Single substitutions in a minibinder against a bacterial DUF6036 protein

A tyrosine on one of the target's helices was the landmark of this binding site, with both helices of the binder gathered around it. The target was a bacterial DUF6036 domain-containing protein, possibly just one domain of it, and the binder was a 65-residue minibinder. All structures were predicted, and every judgment of binding was computed from them rather than measured.

Target sequence: MQYAIIDKDWLWTVIETWDKYLPSPIRLIACGGTALTLQNFKASTKDIDFLVPKDDEYRKLIKTLKKLDYRKISGFKWTGPGGFEIDLFTGRQIFTTELLESPLDPDNHIKIRQLKKIYVGVLNDEDFIISKMFRGTLVDEEDCLRLIRARGESFDRKKLEERYREAAQYQLNPDAAIGSLTQLMRRSEE

Starting binder sequence: MKFTPEQRAELEAMEDELQDGRAYLLNVIENSEDPKKARRVFGKFIGSLNIFIERLDQALEEAAR

Here is the predicted structure of the unmutated complex.
């Protein structure tokens, strides 16, 4: 079975399968296109993207994936049965982004659902934007605009700016990263 | 491009070692007396490590395809 496009129903099918085979609880924090899809801001995503902030929980998921015939492609990337791809991170690292605080703190994620063993959340708005903009592709910028527009007046621009400027200190070039935020905010007002 | 099984194992071990060093440096920064100041001084080393790890990981991914 091959999935070139991963919608919300398929995401839950995958997560529920993991929940069935895990020996003990873990906490997943969705990022990337997965976070948008779970929040209904995007119909589908190409990859499944999760952060498992606690290393012991991350290792438990890895053992379960190996038992379910997932194949490791690289340190971050796995391919599942039928060929869909998963990016798995641990700690506070998402690709080249280092988050300032644990995404497990209640203010740093949005709860989506508690299964029997798996807690599922998504990054808060600020950390989502930080993780996308530090990579900074055109698609990343469009995803950020999509989120900002979906939040409308509830989007806290000051909280984003303060958090982003501090997180940028973990980038090789903080000024360049901060410059990208200025461009994003300008586009969000068009 | 493909790596031999031995070459791939060596590169994966290097990635693991880099991740361990990164985690140690983060712990030092965040448990310092002034984490904000430590981040301004040492944070770019985390940035360098994250970029290097990402590039190595991308190369391993491309080789596996």

That tyrosine, Tyr170, lay at one end of the site. The target's Gln93 and Glu98 occupied the middle, and its loop from Ile73 to Phe76 marked the other end. Each variant carried one new substitution and was compared with the baseline, the best design up to that point.

1. E61D shortened a glutamate in the binder's second helix that rested against the target's Ile73 and Lys77, near the like-charged Glu85. The variant ranked far worse, and the binder could not be placed on the target with confidence. Aspartate keeps the charge but has one carbon less, so lost reach is a possible cause, though there were no reliable contacts to inspect.

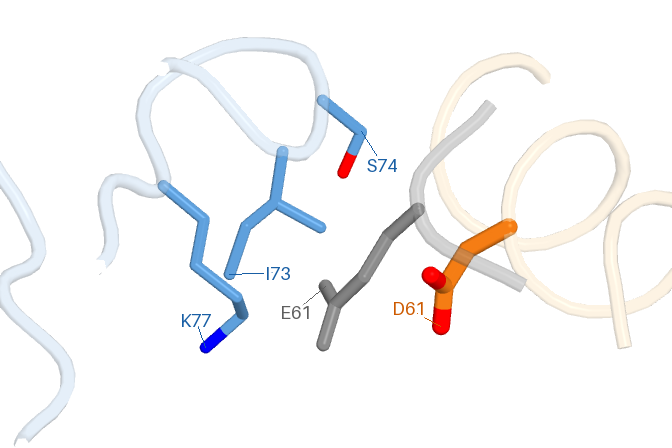
E61D, with the old side chain in gray, the new one in orange and the target's Ile73, Ser74 and Lys77 in blue. These views use one predicted model apiece and draw its polar contacts as dashes; only those that persist from model to model count as bonds in the text.

2. E61P replaced the same glutamate, the neighbor of target Ile73 and Lys77, with proline. This was predicted to impair binding. The binder took a different pose, in which Pro61 had no stable contact with the target. Proline has little reach and cannot donate a backbone hydrogen bond, so it may also have disturbed the helix.

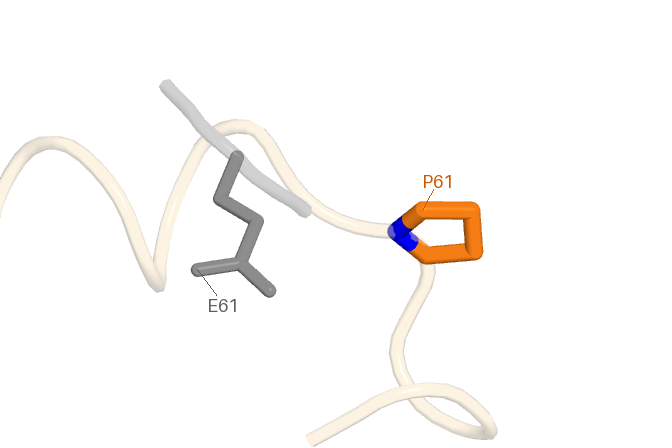
E61P, with the old binder overlaid on the new pose and no target residue near enough to draw.

3. L26V put a smaller side chain in the binder's first helix, where leucine lay against the target's Glu98 and Tyr170. The substitution was predicted to be harmless but no help, and it was not kept. Valine touched both residues. Binder Ile29 and Glu30 gained contact with Tyr170, while Glu30 lost its salt bridge to target Arg92 and binder Arg39 lost its hydrogen bond to Tyr170. Gains and losses may have roughly canceled.

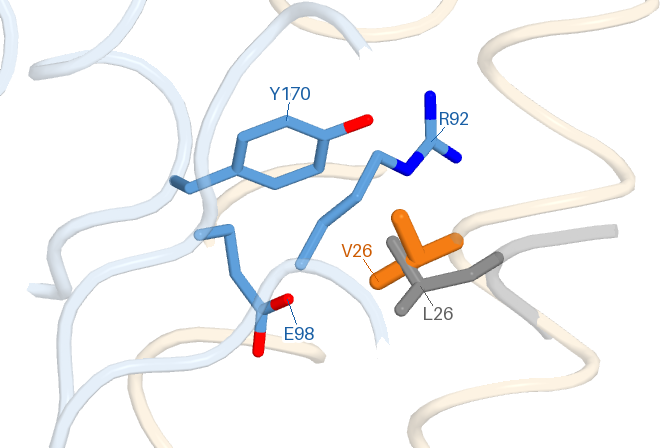
L26V with the target's Arg92, Glu98 and Tyr170.

4. I51H exchanged an isoleucine in the second helix, which leaned on the target's Leu172, for histidine. The calculation favored the change, and this variant became the baseline. His51 leaned on Leu172 too, so the contacts did not explain the gain. A flat, partly polar ring may suit a spot where one face meets leucine and the rest could meet water.

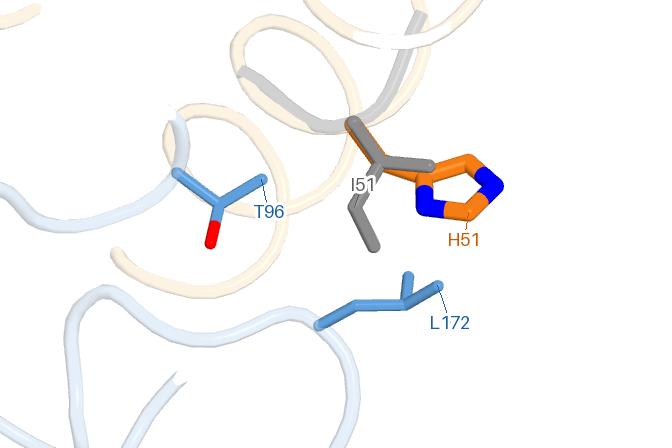
I51H with the target's Thr96 and Leu172.

5. I46L moved the branch point of a second-helix side chain that sat against the target's Glu98 and Tyr170. The change was expected to reduce affinity sharply. Leu46 only grazed Tyr170 and no longer met Glu98. Binder Arg22 gained a hydrogen bond to target Gln93, but binder Glu30 lost its bond to Tyr170, and binder Lys36 and Arg39 lost contact with target Glu166 and Leu100, respectively. Since the two side chains are isomers, shape was probably responsible.

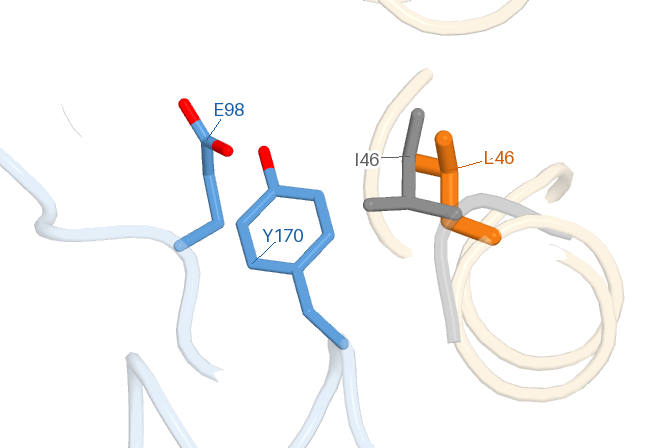
I46L with the target's Glu98 and Tyr170.

6. G43A added a methyl group to a second-helix glycine that just brushed the target's Gln169 and Tyr170. This variant ranked worse. Alanine made the same faint contacts, but binder Leu26 came away from Glu98 and Tyr170, and binder Glu30 lost its salt bridge to Arg92. Although alanine usually stabilizes helices, even a methyl may have shifted the fit around the tyrosine.

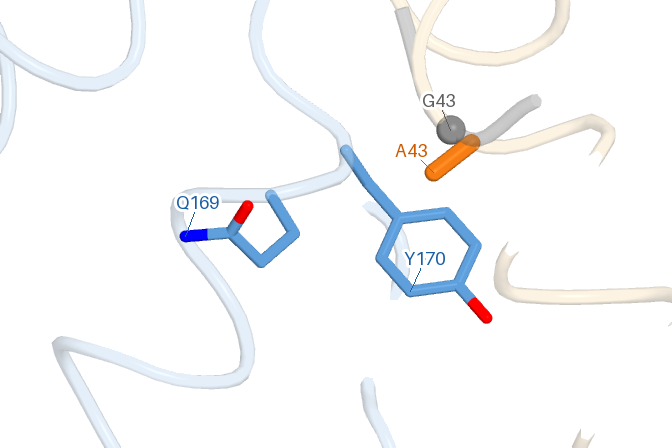
G43A with the target's Gln169 and Tyr170.

7. E61D was next made in the His51 baseline, again shortening the glutamate beside target Ile73 and Lys77. It was disfavored by the calculation. This time Asp61 touched both residues and was no longer close to Glu85, so the contacts offered no clear explanation. The shorter chain may have covered its neighbors less fully.

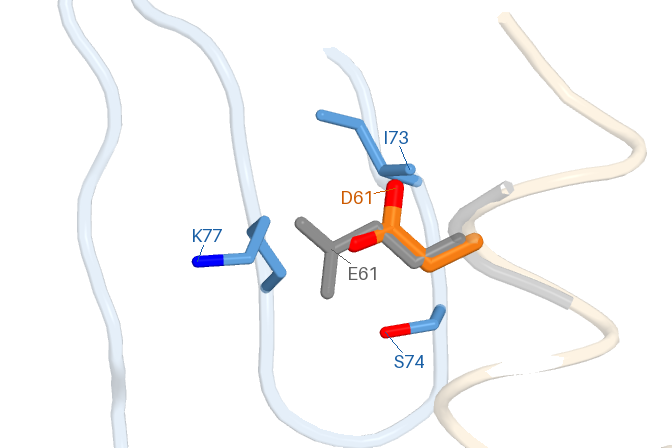
E61D in the His51 baseline, with the target's Ile73, Ser74 and Lys77.

8. D57E lengthened a second-helix aspartate that nestled against the target's Ser74, Gly75 and Phe76, hydrogen bonding to the serine and to the backbone of the other two. The substitution was predicted to be harmful. Glu57 kept all these interactions and binder Arg22 gained a bond to Gln93, but binder Glu54 lost contact with target Phe95. Fitting a longer chain into the same loop may have displaced the helix.

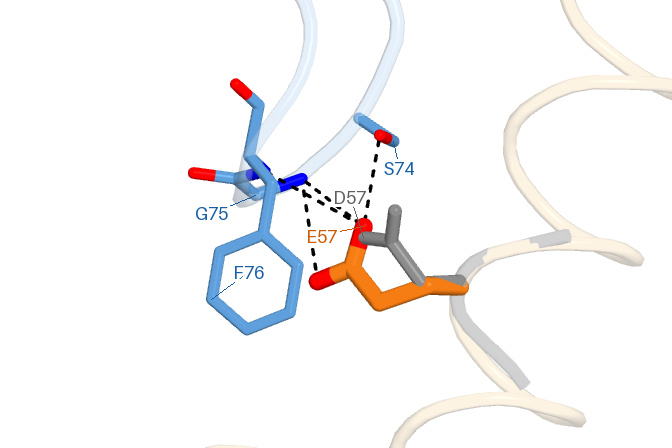
D57E with the target's Ser74, Gly75 and Phe76.

9. E61M removed the charge from the binder position that lay against Ile73 and Lys77 and near Glu85. The variant ranked about level with the baseline, which was retained. Met61 touched Ile73 and Lys77 without any like-charge pairing, and binder Ala64 gained contact with Ile73. Taken with aspartate and proline, this suggested that a long side chain mattered more here than a charge.

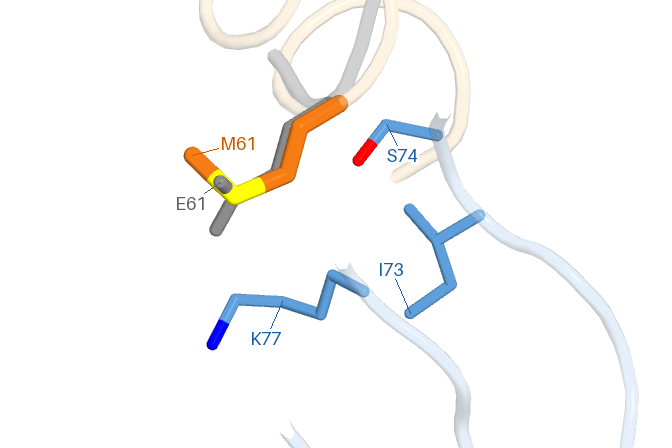
E61M with the target's Ile73, Ser74 and Lys77.

10. I53E introduced an acid in the second helix, where isoleucine met the ring of target Phe76. Binding was predicted to be impaired. Glu53 left the ring and hydrogen bonded to Gln93. Binder Arg22 and Asn50 also gained hydrogen bonds, but binder Asp57 lost its bond to Ser74 and its contact with Gly75, and Glu54 parted from Phe95. The new polar links apparently could not replace isoleucine's fit against the ring.

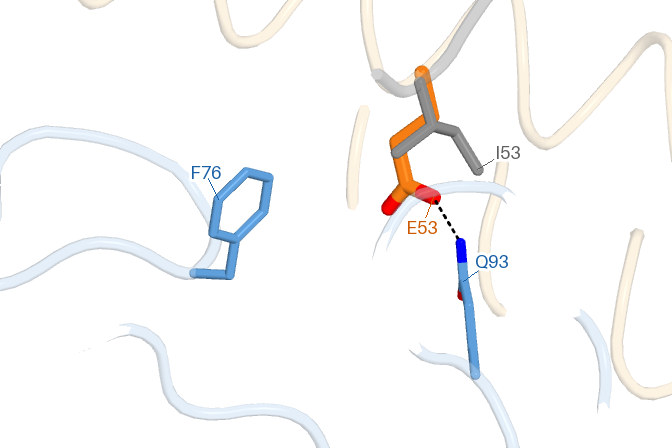
I53E with the target's Phe76 and Gln93.

11. E15D shortened a first-helix glutamate that made only glancing contact with target Gly75. The calculation disfavored it. Asp15 was equally peripheral, and although new hydrogen bonds formed elsewhere, binder Gln19 lost its bond to Gln93, Ile53 left Phe76 and Glu54 left Phe95. The effect was probably indirect, perhaps because aspartate is less suited to helices than glutamate.

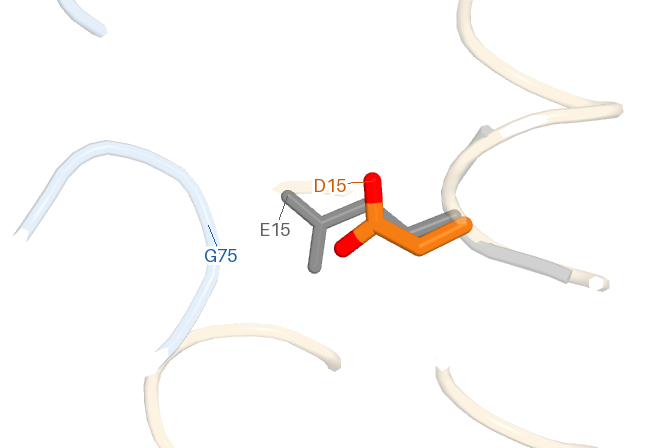
E15D with the target's Gly75.

12. R22K swapped one positive residue for another in the first helix, where arginine lay against target Gln93 and formed a salt bridge with Glu98. The change was expected to enhance affinity and joined His51 in the baseline. Lys22 kept the salt bridge, rested against Glu98 and hydrogen bonded to Gln93. Binder Asn50 and Leu60 gained contact with Gln93 and Ser74, respectively, while Lys36 left Glu166. The slimmer lysine may have fitted this polar patch more closely. The hydrogen bond alone was an unlikely explanation, since arginine had made it in several poorer variants.

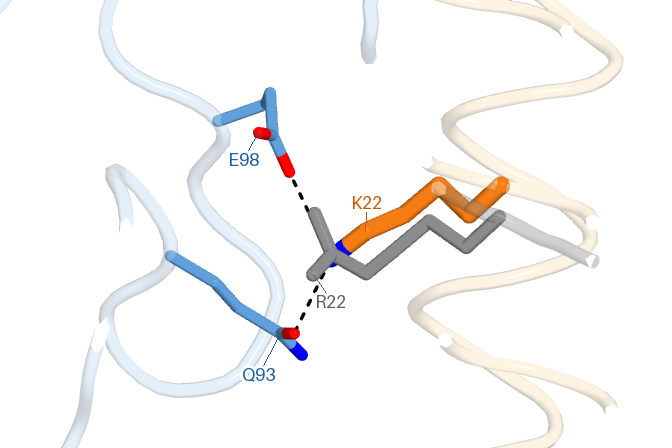
R22K with the target's Gln93 and Glu98.

13. G47V placed a branched side chain on a second-helix glycine whose backbone hydrogen bonded to that of target Tyr170. The resulting design ranked worse. Val47 touched Tyr170 and Gln171, and binder Arg40 and Lys44 also reached the tyrosine, but the backbone bond was gone. Binder Leu26 and Glu30 lost their interactions with Tyr170, and binder Arg39 came near the like-charged Arg92. Valine probably blocked the close approach that glycine allowed.

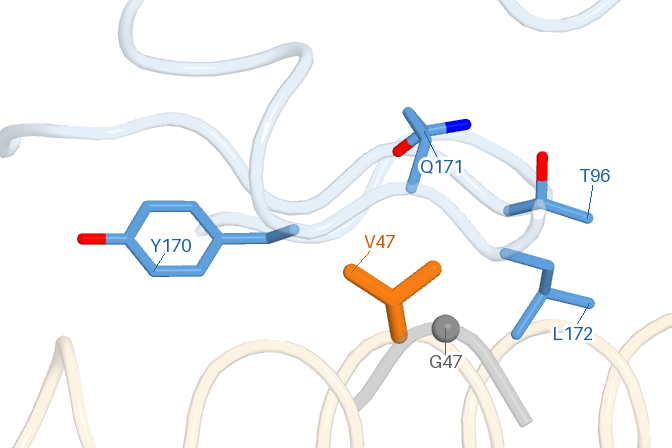
G47V with the target's Thr96, Tyr170, Gln171 and Leu172.

14. I46L was made in the baseline carrying Lys22 and His51, replacing the isoleucine that touched target Glu98 and Tyr170. It was predicted to be very harmful. Leu46 lay against Tyr170 but missed Glu98, binder Leu26 lost both residues, and Arg39 approached Arg92. As in variant 5, binder Glu30 lost its hydrogen bond to Tyr170, suggesting that isoleucine's shape supported the whole cluster.

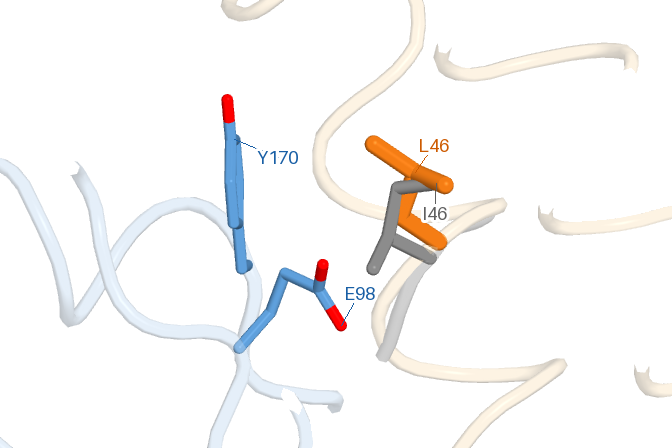
I46L in the Lys22 and His51 baseline, with the target's Glu98 and Tyr170.

15. I53M offered a flexible, unbranched side chain in place of the isoleucine against target Phe76. The variant ranked far worse. The binder adopted another pose, and Met53 made no consistent contact with the target. With both glutamate and methionine faring poorly, this position seemed to need isoleucine's compact shape as well as its nonpolar character.

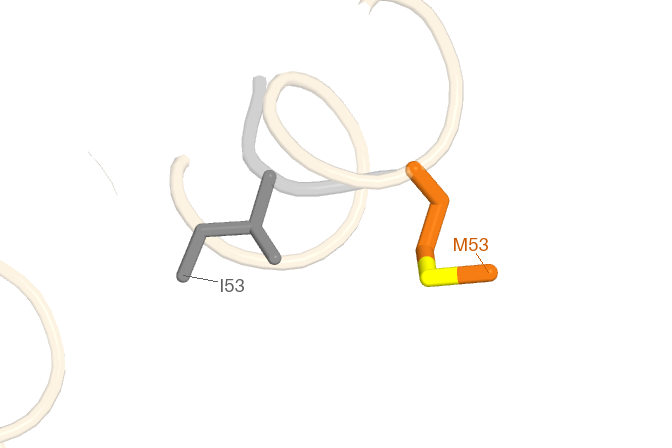
I53M, with the old binder overlaid on the new pose and no target residue near enough to draw.

The best design was variant 12, which combined I51H and R22K. It ranked far better than the starting binder, and its interface was predicted with confidence.

Final binder sequence: MKFTPEQRAELEAMEDELQDGKAYLLNVIENSEDPKKARRVFGKFIGSLNHFIERLDQALEEAAR

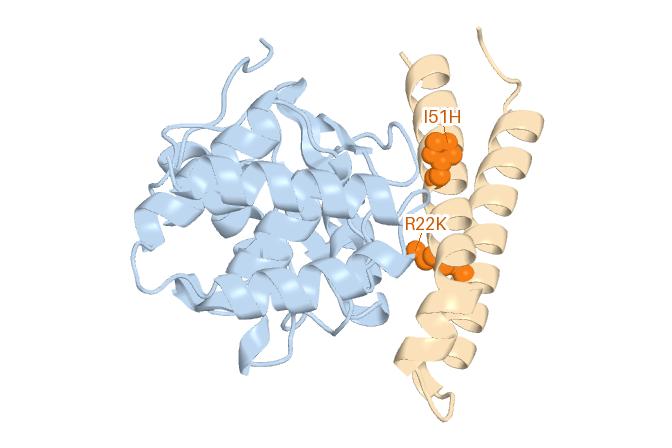
The final complex, with the target in pale blue, the binder in pale orange and the substituted side chains, Lys22 and His51, as orange spheres.

Around the target's Tyr170, the predictions favored a close fit: isoleucine at binder position 46, glycines at 43 and 47, and either leucine or valine at 26. Binder Glu30 and Arg39 hydrogen bonded to the tyrosine and formed salt bridges with target Arg92 and Glu166, respectively, though neither was substituted. In the middle of the site, lysine was favored at binder position 22, facing Gln93 and Glu98, and histidine at 51, beside Leu172. Along the target's Ile73 to Phe76 loop, the calculations preferred binder Ile53 against the aromatic ring, the short Asp57 against the backbone, and a long side chain at 61, charged or not. They argued against adding bulk at the glycines, changing the shape of Ile46 or Ile53, lengthening Asp57, shortening Glu15 or Glu61, and placing proline at 61.